Minibinder design against a bacterial YCII-related domain-containing protein

The binder covers a helical stretch of the target and the strand and loops beside it, a surface that mixes hydrophobic and charged side chains. Nothing here comes from an assay: all structures and effects on binding are model predictions.

Target sequence: MAKFLLVFKGGDPTPETKVTHMEEWKTWIQGLTNEGKYESGMPFAEEQKKVQGPENHVSSIIDGAGGYMVVNLDSFNEALDIARSAPHQHNGGYTEVYSLMEADSKPQQAFQQPSSQ

Starting binder, 93 residues: RRYRARVEYVDEGPYDPADSAFPSEAARRASIARLAAFYIFMLYPQPNRPPDEEGLSARAEISADGRRVTITILDADGRPLLRQRERLPRRRR

Predicted structure:
Amino acid sequence: MAKFLLVFKGGDPTPETKVTHMEEWKTWIQGLTNEGKYESGMPFAEEQKKVQGPENHVSSIIDGAGGYMVVNLDSFNEALDIARSAPHQHNGGYTEVYSLMEADSKPQQAFQQPSSQ
Amino acid sequence: RRYRARVEYVDEGPYDPADSAFPSEAARRASIARLAAFYIFMLYPQPNRPPDEEGLSARAEISADGRRVTITILDADGRPLLRQRERLPRRRR
């Protein structure tokens, strides 16, 4: 399996639909967990800031994210399919999908010591 | 199965049936308990695990105007783990 990051943007529920929307997220995450695909995730807290430029200017993020999720899947196409089913998609939301680089188990190229005599 | 968190209320803004979308104060509290359960679930996303099993609890503060709630999830030692402000629904006119 490979790892993917999903970043959820937009599609915020109204106060009237908030509880139902959050329970849809719970059900969705539980389903992924039962299939062994869910690794981690969290809604973002209130503070989101952008830091940029040579003087490290701090400013507000205009199109901020609502949360993230890390999943273990067999392919990027599967990650796209998972993103299509995310609950916020039904409220005009969208999802950014990234493949994560992974440190694979590699043959140890440790120091080769010369043969001693 | 749907779980509700145990919630301690501090500085609870009064329930006003003329302004609230909730049919009762009990329904408002149940809704807040479901929100709190979701946040606890996100901290410990295990299937079918009751929210209070890890010693986590919730504290809720409803604003004086009844429009917002601040939910704080606490660990077993009473330390805050997560704090989130949510809007509460208003009665439609």
């Amino acid at each position: 399996m490979a790892k993917f990051l999903l970043v959820f943007k937009g599609g915020d529920p109204t106060p009237e639909t908030k509880v139902t929307h959050m329970e849809e997220w719970k059900t969705w995450i539980q389903g992924l967990t039962n299939e062994g695909k869910y690794e981690s995730g969290m809604p973002f807290a209130e503070e989101q800031k952008k830091v940029q430029g040579p003087e490290n200017h701090v400013s507000s993020i205009i199109d901020g994210a609502g949360g993230y999720m890390v999943v273990n899947l067999d392919s990027f196409n599967e990650a796209l399919d998972i993103a299509r089913s995310a609950p916020h998609q039904h409220n005009g939301g969208y999802t950014e999908v990234y493949s994560l680089m992974e440190a694979d188990s590699k043959p140890q190229q440790a120091f080769q010591q010369p043969s001693s005599q | 199965r749907r779980y509700r968190a145990r919630v301690e209320y501090v500085d609870e803004g009064p329930y006003d049936p003329a302004d609230s979308a909730f049919p009762s104060e009990a329904a408002r509290r149940a809704s807040i308990a479901r929100l709190a359960a979701f946040y606890i679930f996100m901290l410990y996303p295990q299937p079918n695990r009751p929210p209070d099993e890890e010693g986590l609890s919730a504290r809720a503060e409803i604003s004086a105007d009844g429009r917002r709630v601040t939910i704080t999830i606490l660990d077993a030692d009473g330390r805050p783990l997560l704090r989130q402000r949510e809007r509460l629904p208003r009665r439609r006119r």

At the start, the binder's first helix lies against the target from V19 to P43, while its fourth strand and the following loop meet target P15, E16 and K18. Each step mutates the current lead, the best design so far, and is compared with it.

Step 1. Note on R87Y/L88F: predicted binding goes down sharply. In the lead, binder R87 rests against target P15, which L88 only grazes. The variant has no reliable pose, so its contacts are unknown. Two neighboring rings may be too bulky here.

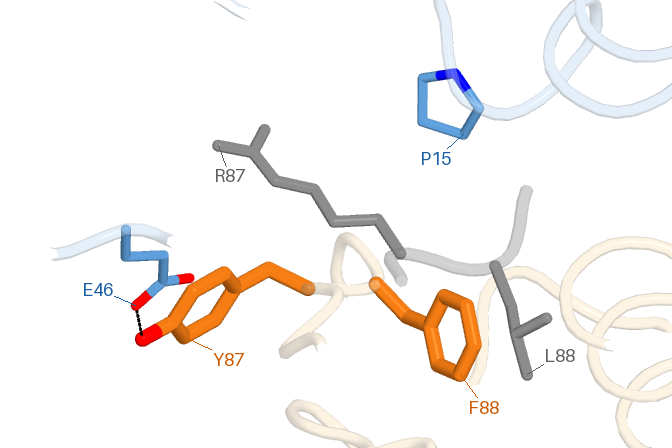
R87Y/L88F near target P15 and E46, with old side chains gray, new ones orange and target residues blue. The close-ups each come from a single predicted structure, whose polar contacts are dashed; a bond that most other predictions lack is treated as absent in the text.

Step 2. Scoring of E86L/L88I against the target places it far below the current lead in predicted binding. Leucine cannot make the salt bridge that binder E86 forms with target K18, a plausible cost. However, position 88 also changes near target P15, and the model cannot place the variant with confidence.

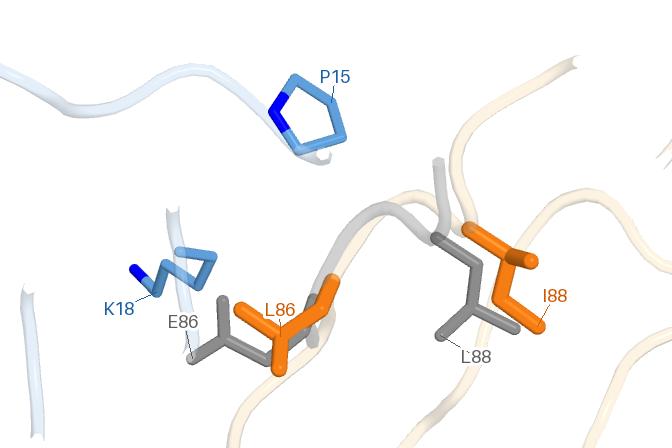
E86L/L88I, laid onto the earlier design's pose, with target P15 and K18.

Step 3. After Y39Q, the binder shows a predicted loss in affinity. Binder Y39, in the first helix, lies against target M22, and the variant's pose is uncertain. A smaller, polar glutamine probably covers the methionine less well than an aromatic ring.

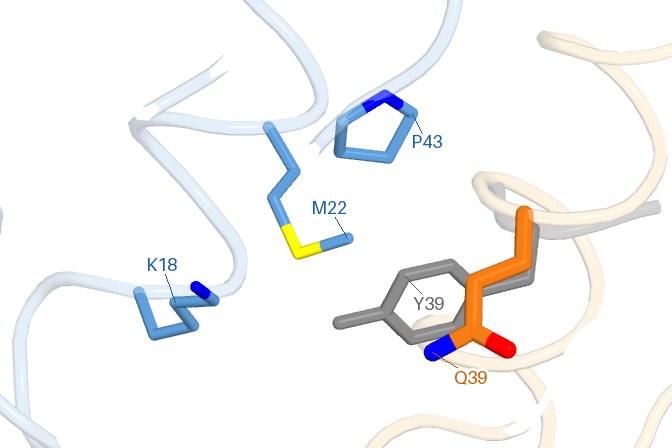
Y39Q with target K18, M22 and P43.

Step 4. Here's what L43R/E86D does to this binder: it lowers predicted affinity. Arginine puts a charge where binder L43 brushes target M42, and aspartate keeps the charge of E86 but has less reach toward target K18. Either could matter, and no dependable pose emerges.

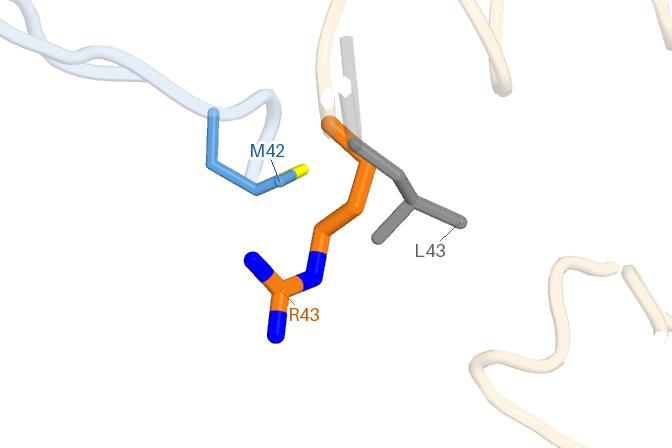
L43R with target M42.

Step 5. Note on S31Q/E86W: predicted binding falls a long way, leaving no trustworthy pose. Binder S31 only skims target V19, whereas tryptophan at 86 removes the acid paired with target K18. That bridge is again a suspect, though never changed alone.

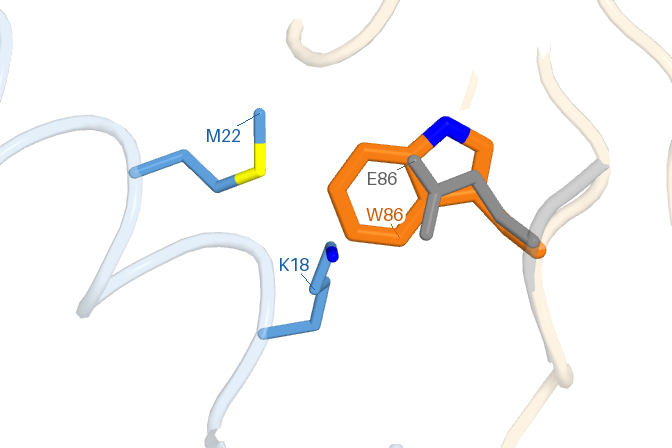
E86W, laid onto the earlier design's pose, with target K18 and M22.

Step 6. Scoring puts F41W/M42I below the current lead in predicted binding. Binder F41 lies across target K26, I29 and Q30, and binder M42 reaches target I29, G41, M42 and P43. The new pose is uncertain, but a larger ring and a stiffer, branched side chain may fit this patch poorly.

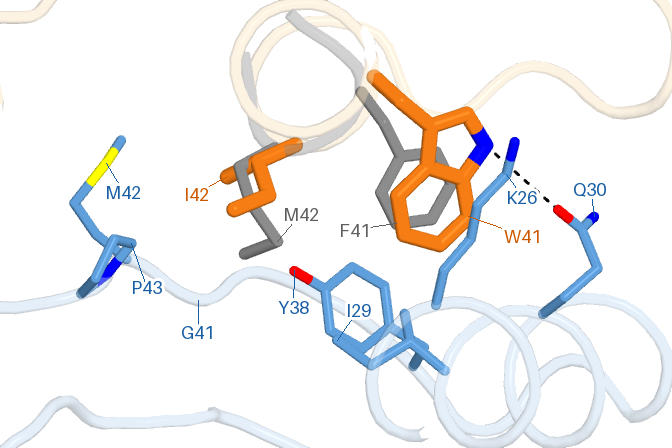
F41W/M42I with target K26, I29, Q30, G41, M42 and P43.

Step 7. After L35F/F38I, predicted affinity is about level with the current lead, which stays. Binder position 35 extends its contact from target V19 to K18 and M22 as well. Position 38 keeps target M22 but trades W25 and K26 for E23. Binder R34 gains a hydrogen bond to target T20, while binder M42 loses target I29, G41 and M42. The gains and losses appear to cancel.

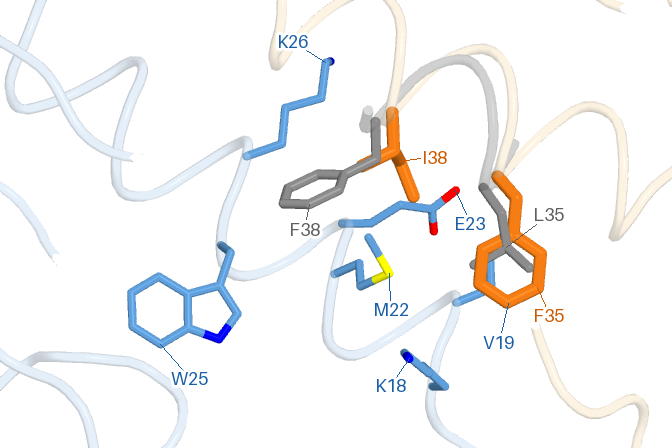
L35F/F38I with target K18, V19, M22, E23, W25 and K26.

Step 8. Here's what R2P/L43P/P45L does: it lowers predicted affinity greatly, and the binder cannot be placed reliably. Binder R2 gives up the charge that pairs with target E23. Positions 43 and 45, in the first helix, begin with only glancing contacts, and a proline at 43 could distort that helix.

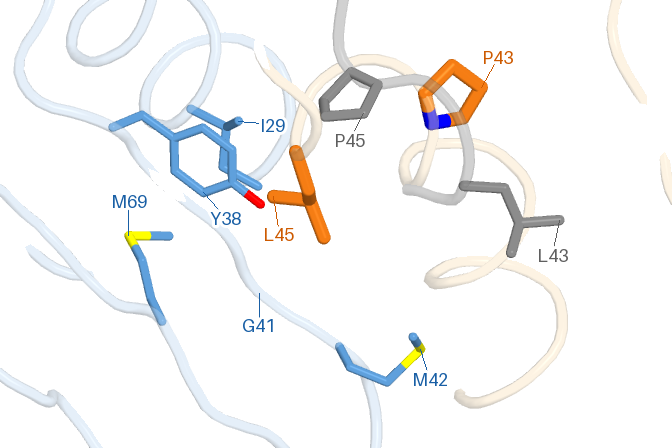
L43P/P45L with target I29, Y38, G41 and M42.

Step 9. Note on P45L: predicted binding goes up, and this becomes the current lead. Proline only grazes target T33 and Y38, whereas leucine settles against target I29 and Y38, probably covering more hydrophobic surface. Binder Q46 gains contact with target M42, while binder M42 loses target G41. P45L by itself therefore does not explain step 8.

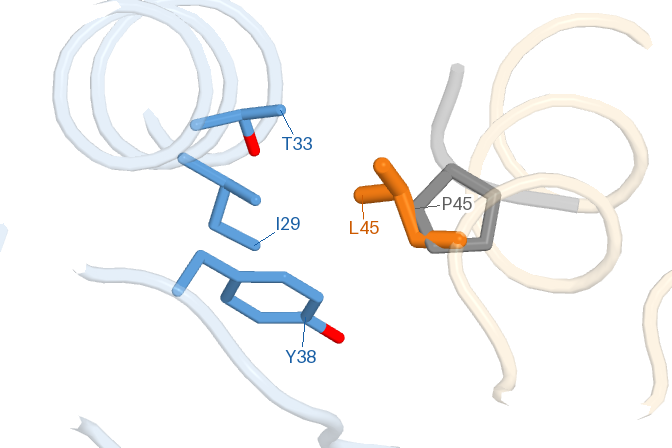
P45L with target I29, T33 and Y38.

Step 10. Scoring places R2P/Y44H above the current lead in predicted binding, and both mutations are kept. Binder position 2 loses the backbone hydrogen bond it now makes to target K26, position 44 has no lasting contact either way, and L45 loses target I29. The contacts do not explain the gain. With R2P also tolerated, L43P is the likeliest cause in step 8.

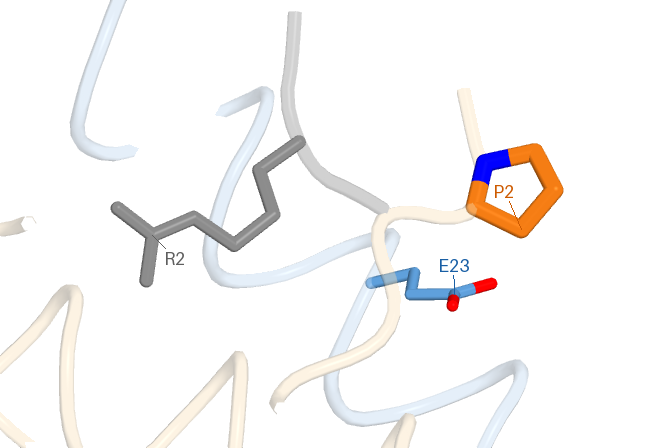
R2P with target E23, the old binder laid onto the new pose.

Step 11. After R34I/L35V/R90E, the binder is expected to lose affinity. I34 still touches target V19 but lacks the arginine's salt bridge to target E23. Binder position 35 shifts from target V19 to M22, and E90 adds a backbone hydrogen bond to target E16. The missing bridge may outweigh that addition.

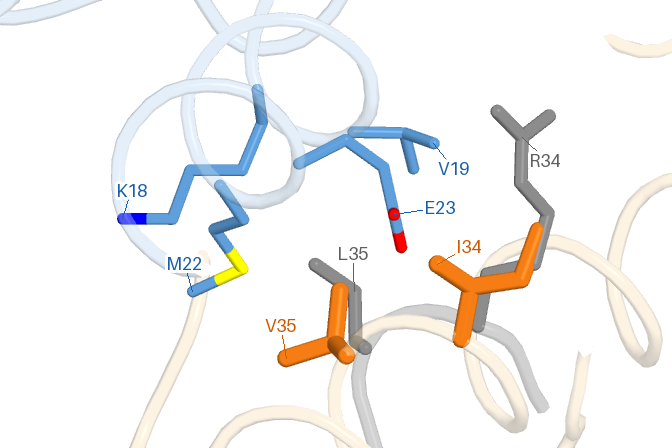
R34I/L35V with target K18, V19, M22 and E23.

Step 12. Here's what Q46N/R87K does: it weakens modelled binding. Binder Q46, just past the first helix, hydrogen-bonds to the backbone of target G41 and lies against target M42. Asparagine, one carbon shorter, loses the bond and hardly reaches the methionine. K87 still meets target P15, so the shorter amide is the likelier cause.

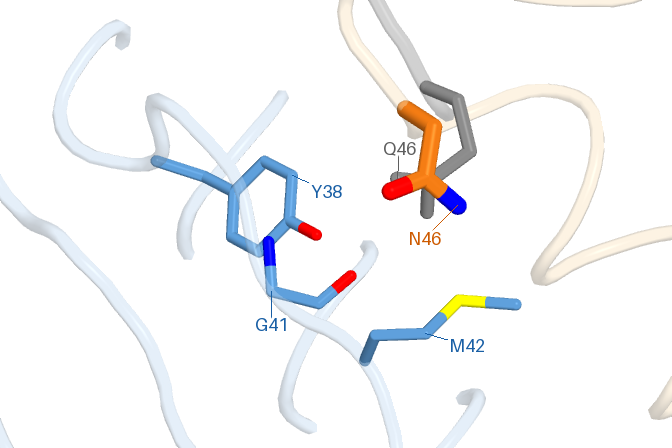
Q46N with target Y38, G41 and M42.

Step 13. Note on F38L/F41R: predicted binding drops steeply, with no credible pose. Two binder rings go at once, F38 from target M22 and K26, and F41 from target K26, I29 and Q30. Arginine may suit neither the hydrophobic I29 nor the positive K26.

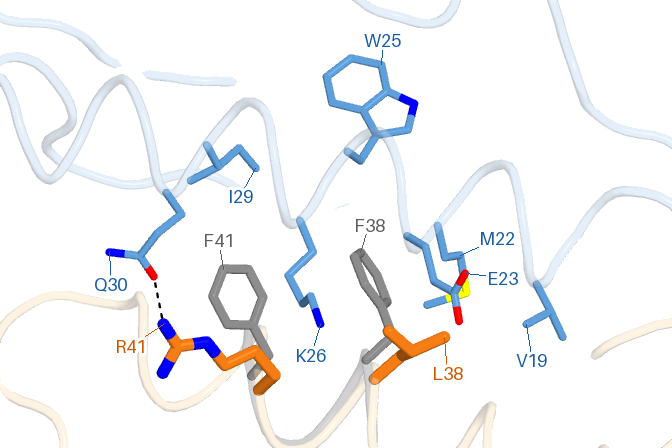
F38L/F41R with target M22, K26, I29 and Q30.

Step 14. Scoring puts R34K/R87F/L88M below the current lead in predicted binding. Binder positions 87 and 88 meet target P15 much as before. K34 keeps target V19 but, although positive, makes no bridge to target E23. As in step 11, this suggests a role for arginine's long reach and forked tip.

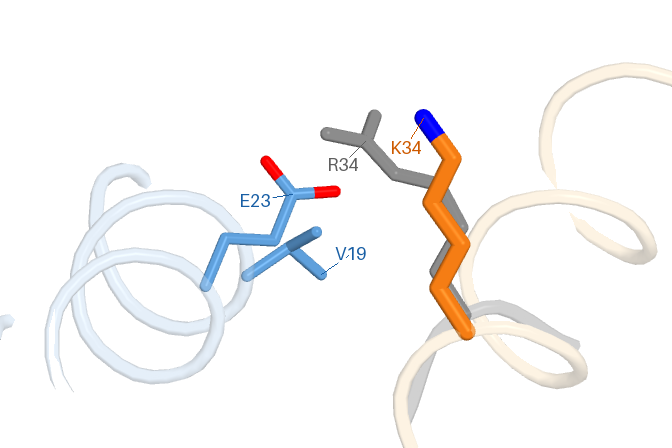
R34K with target V19 and E23.

Step 15. After A21G/A30E/R49G, the binder shows a predicted gain in affinity, and all three carry forward. Binder positions 21 and 49 are in loops and 30 is in the first helix. None touches the target consistently before or after, so contacts offer no explanation.

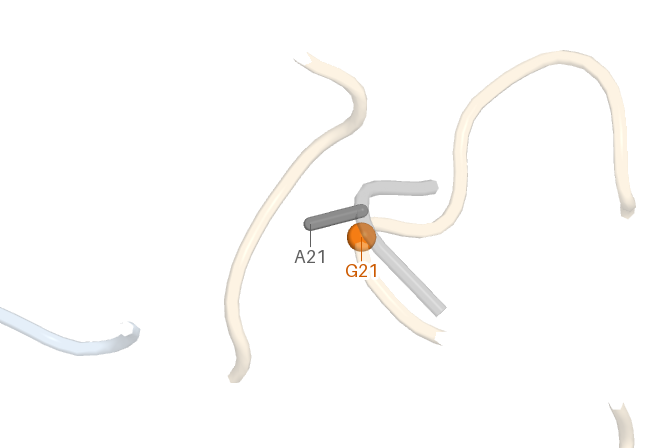
A21G, with no target residue close enough to be drawn.

Step 16. Here's what F41E/E53D does: it cuts predicted affinity heavily. Binder E41 keeps target K26 but loses I29 and Q30, and binder loop position 53 loses its faint touch on target K26. Binder Q46 gains a hydrogen bond to target Y38, which apparently cannot make up for the ring's lost packing.

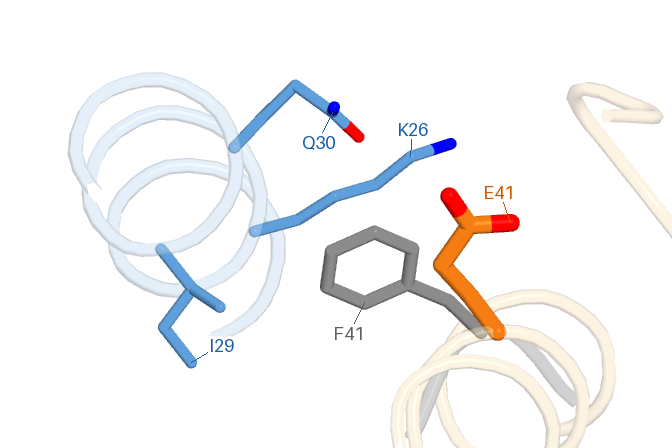
F41E with target K26, I29 and Q30.

Step 17. Note on M42A/E86F: predicted binding goes far down, and the pose is unreliable. Alanine is probably too short to replace binder M42 against target I29 and M42, and phenylalanine cannot form a salt bridge with target K18. The two effects cannot be separated.

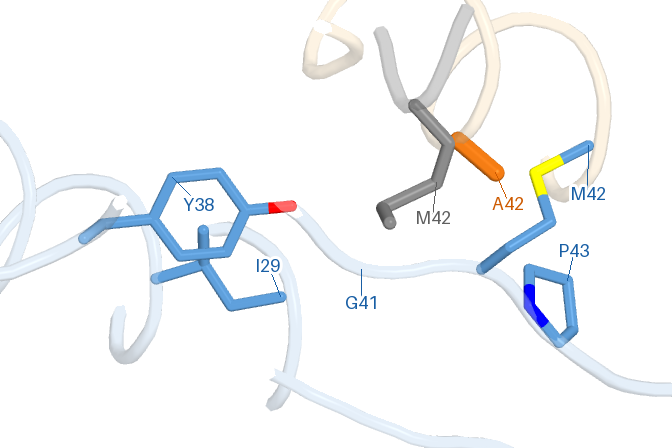
M42A with target I29, G41, M42 and P43.

Step 18. Scoring places F38V/L82A above the current lead in predicted binding, making it the new lead. Binder V38 keeps target M22 and K26 and exchanges W25 for E23. Binder L35 moves from target V19 to K18 and M22, and binder M42 gains target M22 while losing I29. The smaller valine may let its neighbors close around M22, though L82A, in the fourth strand and without steady target contact, could also contribute.

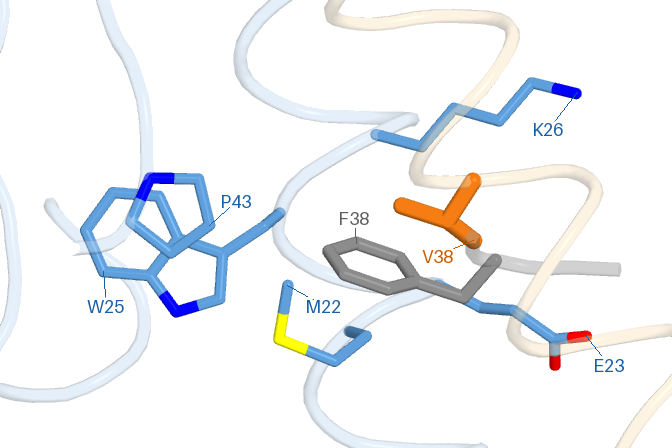
F38V with target M22, E23, W25, K26 and P43.

Step 19. After R1M/L35Y, the binder shows a large predicted loss in affinity. Binder position 1 loses its hydrogen bond to target Q30, and Y35 keeps target M22 but not K18. Binder M42 also leaves target M22, R87 leaves target P15, and Q84 loses its bond to the backbone of target F44. Tyrosine may disturb the repacked site, but it is not tested alone.

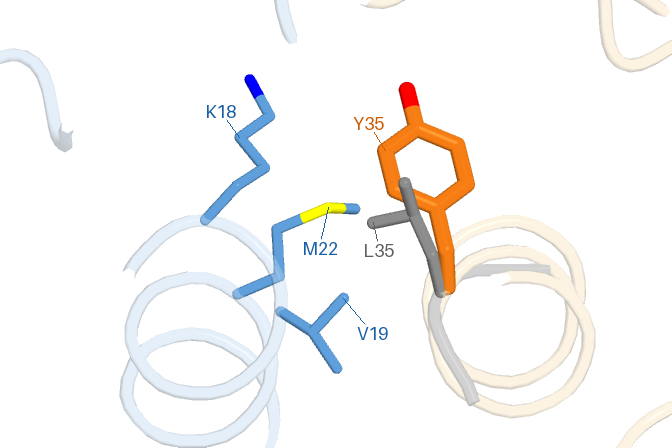
L35Y with target K18, V19 and M22.

The best design is that of step 18, carrying R2P/A21G/A30E/F38V/Y44H/P45L/R49G/L82A. It has a confidently modelled interface and is predicted to bind far better than the start.

Final binder: RPYRARVEYVDEGPYDPADSGFPSEAARRESIARLAAVYIFMLHLQPNGPPDEEGLSARAEISADGRRVTITILDADGRPLARQRERLPRRRR

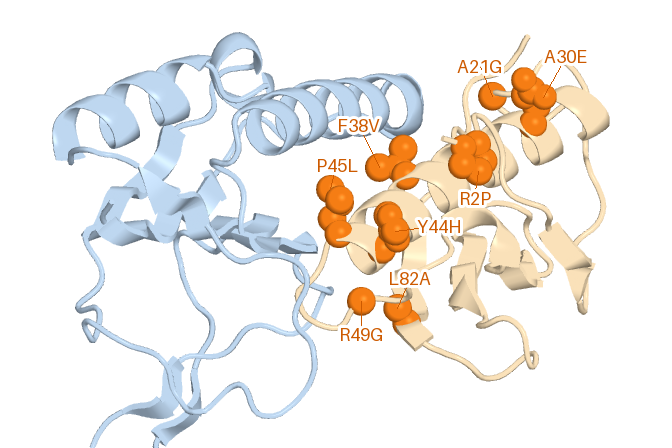
The final complex, with the target pale blue, the binder pale orange and side chains that differ from the start as orange spheres.

The predictions favor a hydrophobic face on the binder's first helix. Binder L35, V38 and M42 gather around target M22, Y39 meets target P43, and L43 meets target M42. F41 spans target K26, I29 and Q30, and leucine at 45, the only gain traced to a single mutation, lies against target Y38. Position 38 can be small, whereas the results favor keeping phenylalanine at 41 and methionine at 42.

Around that face, the predictions favor long polar side chains: binder R34 for target E23, E86 for target K18, Q46 for target Y38 and the G41 backbone, and R1 for target Q30. Binder R87 and P89 cover target P15. The changes to avoid are charge at 41, glutamine at 39, proline or arginine at 43, and loss or shortening of the side chains at 34, 46 and 86, although most of these warnings rest on mutations made in combination.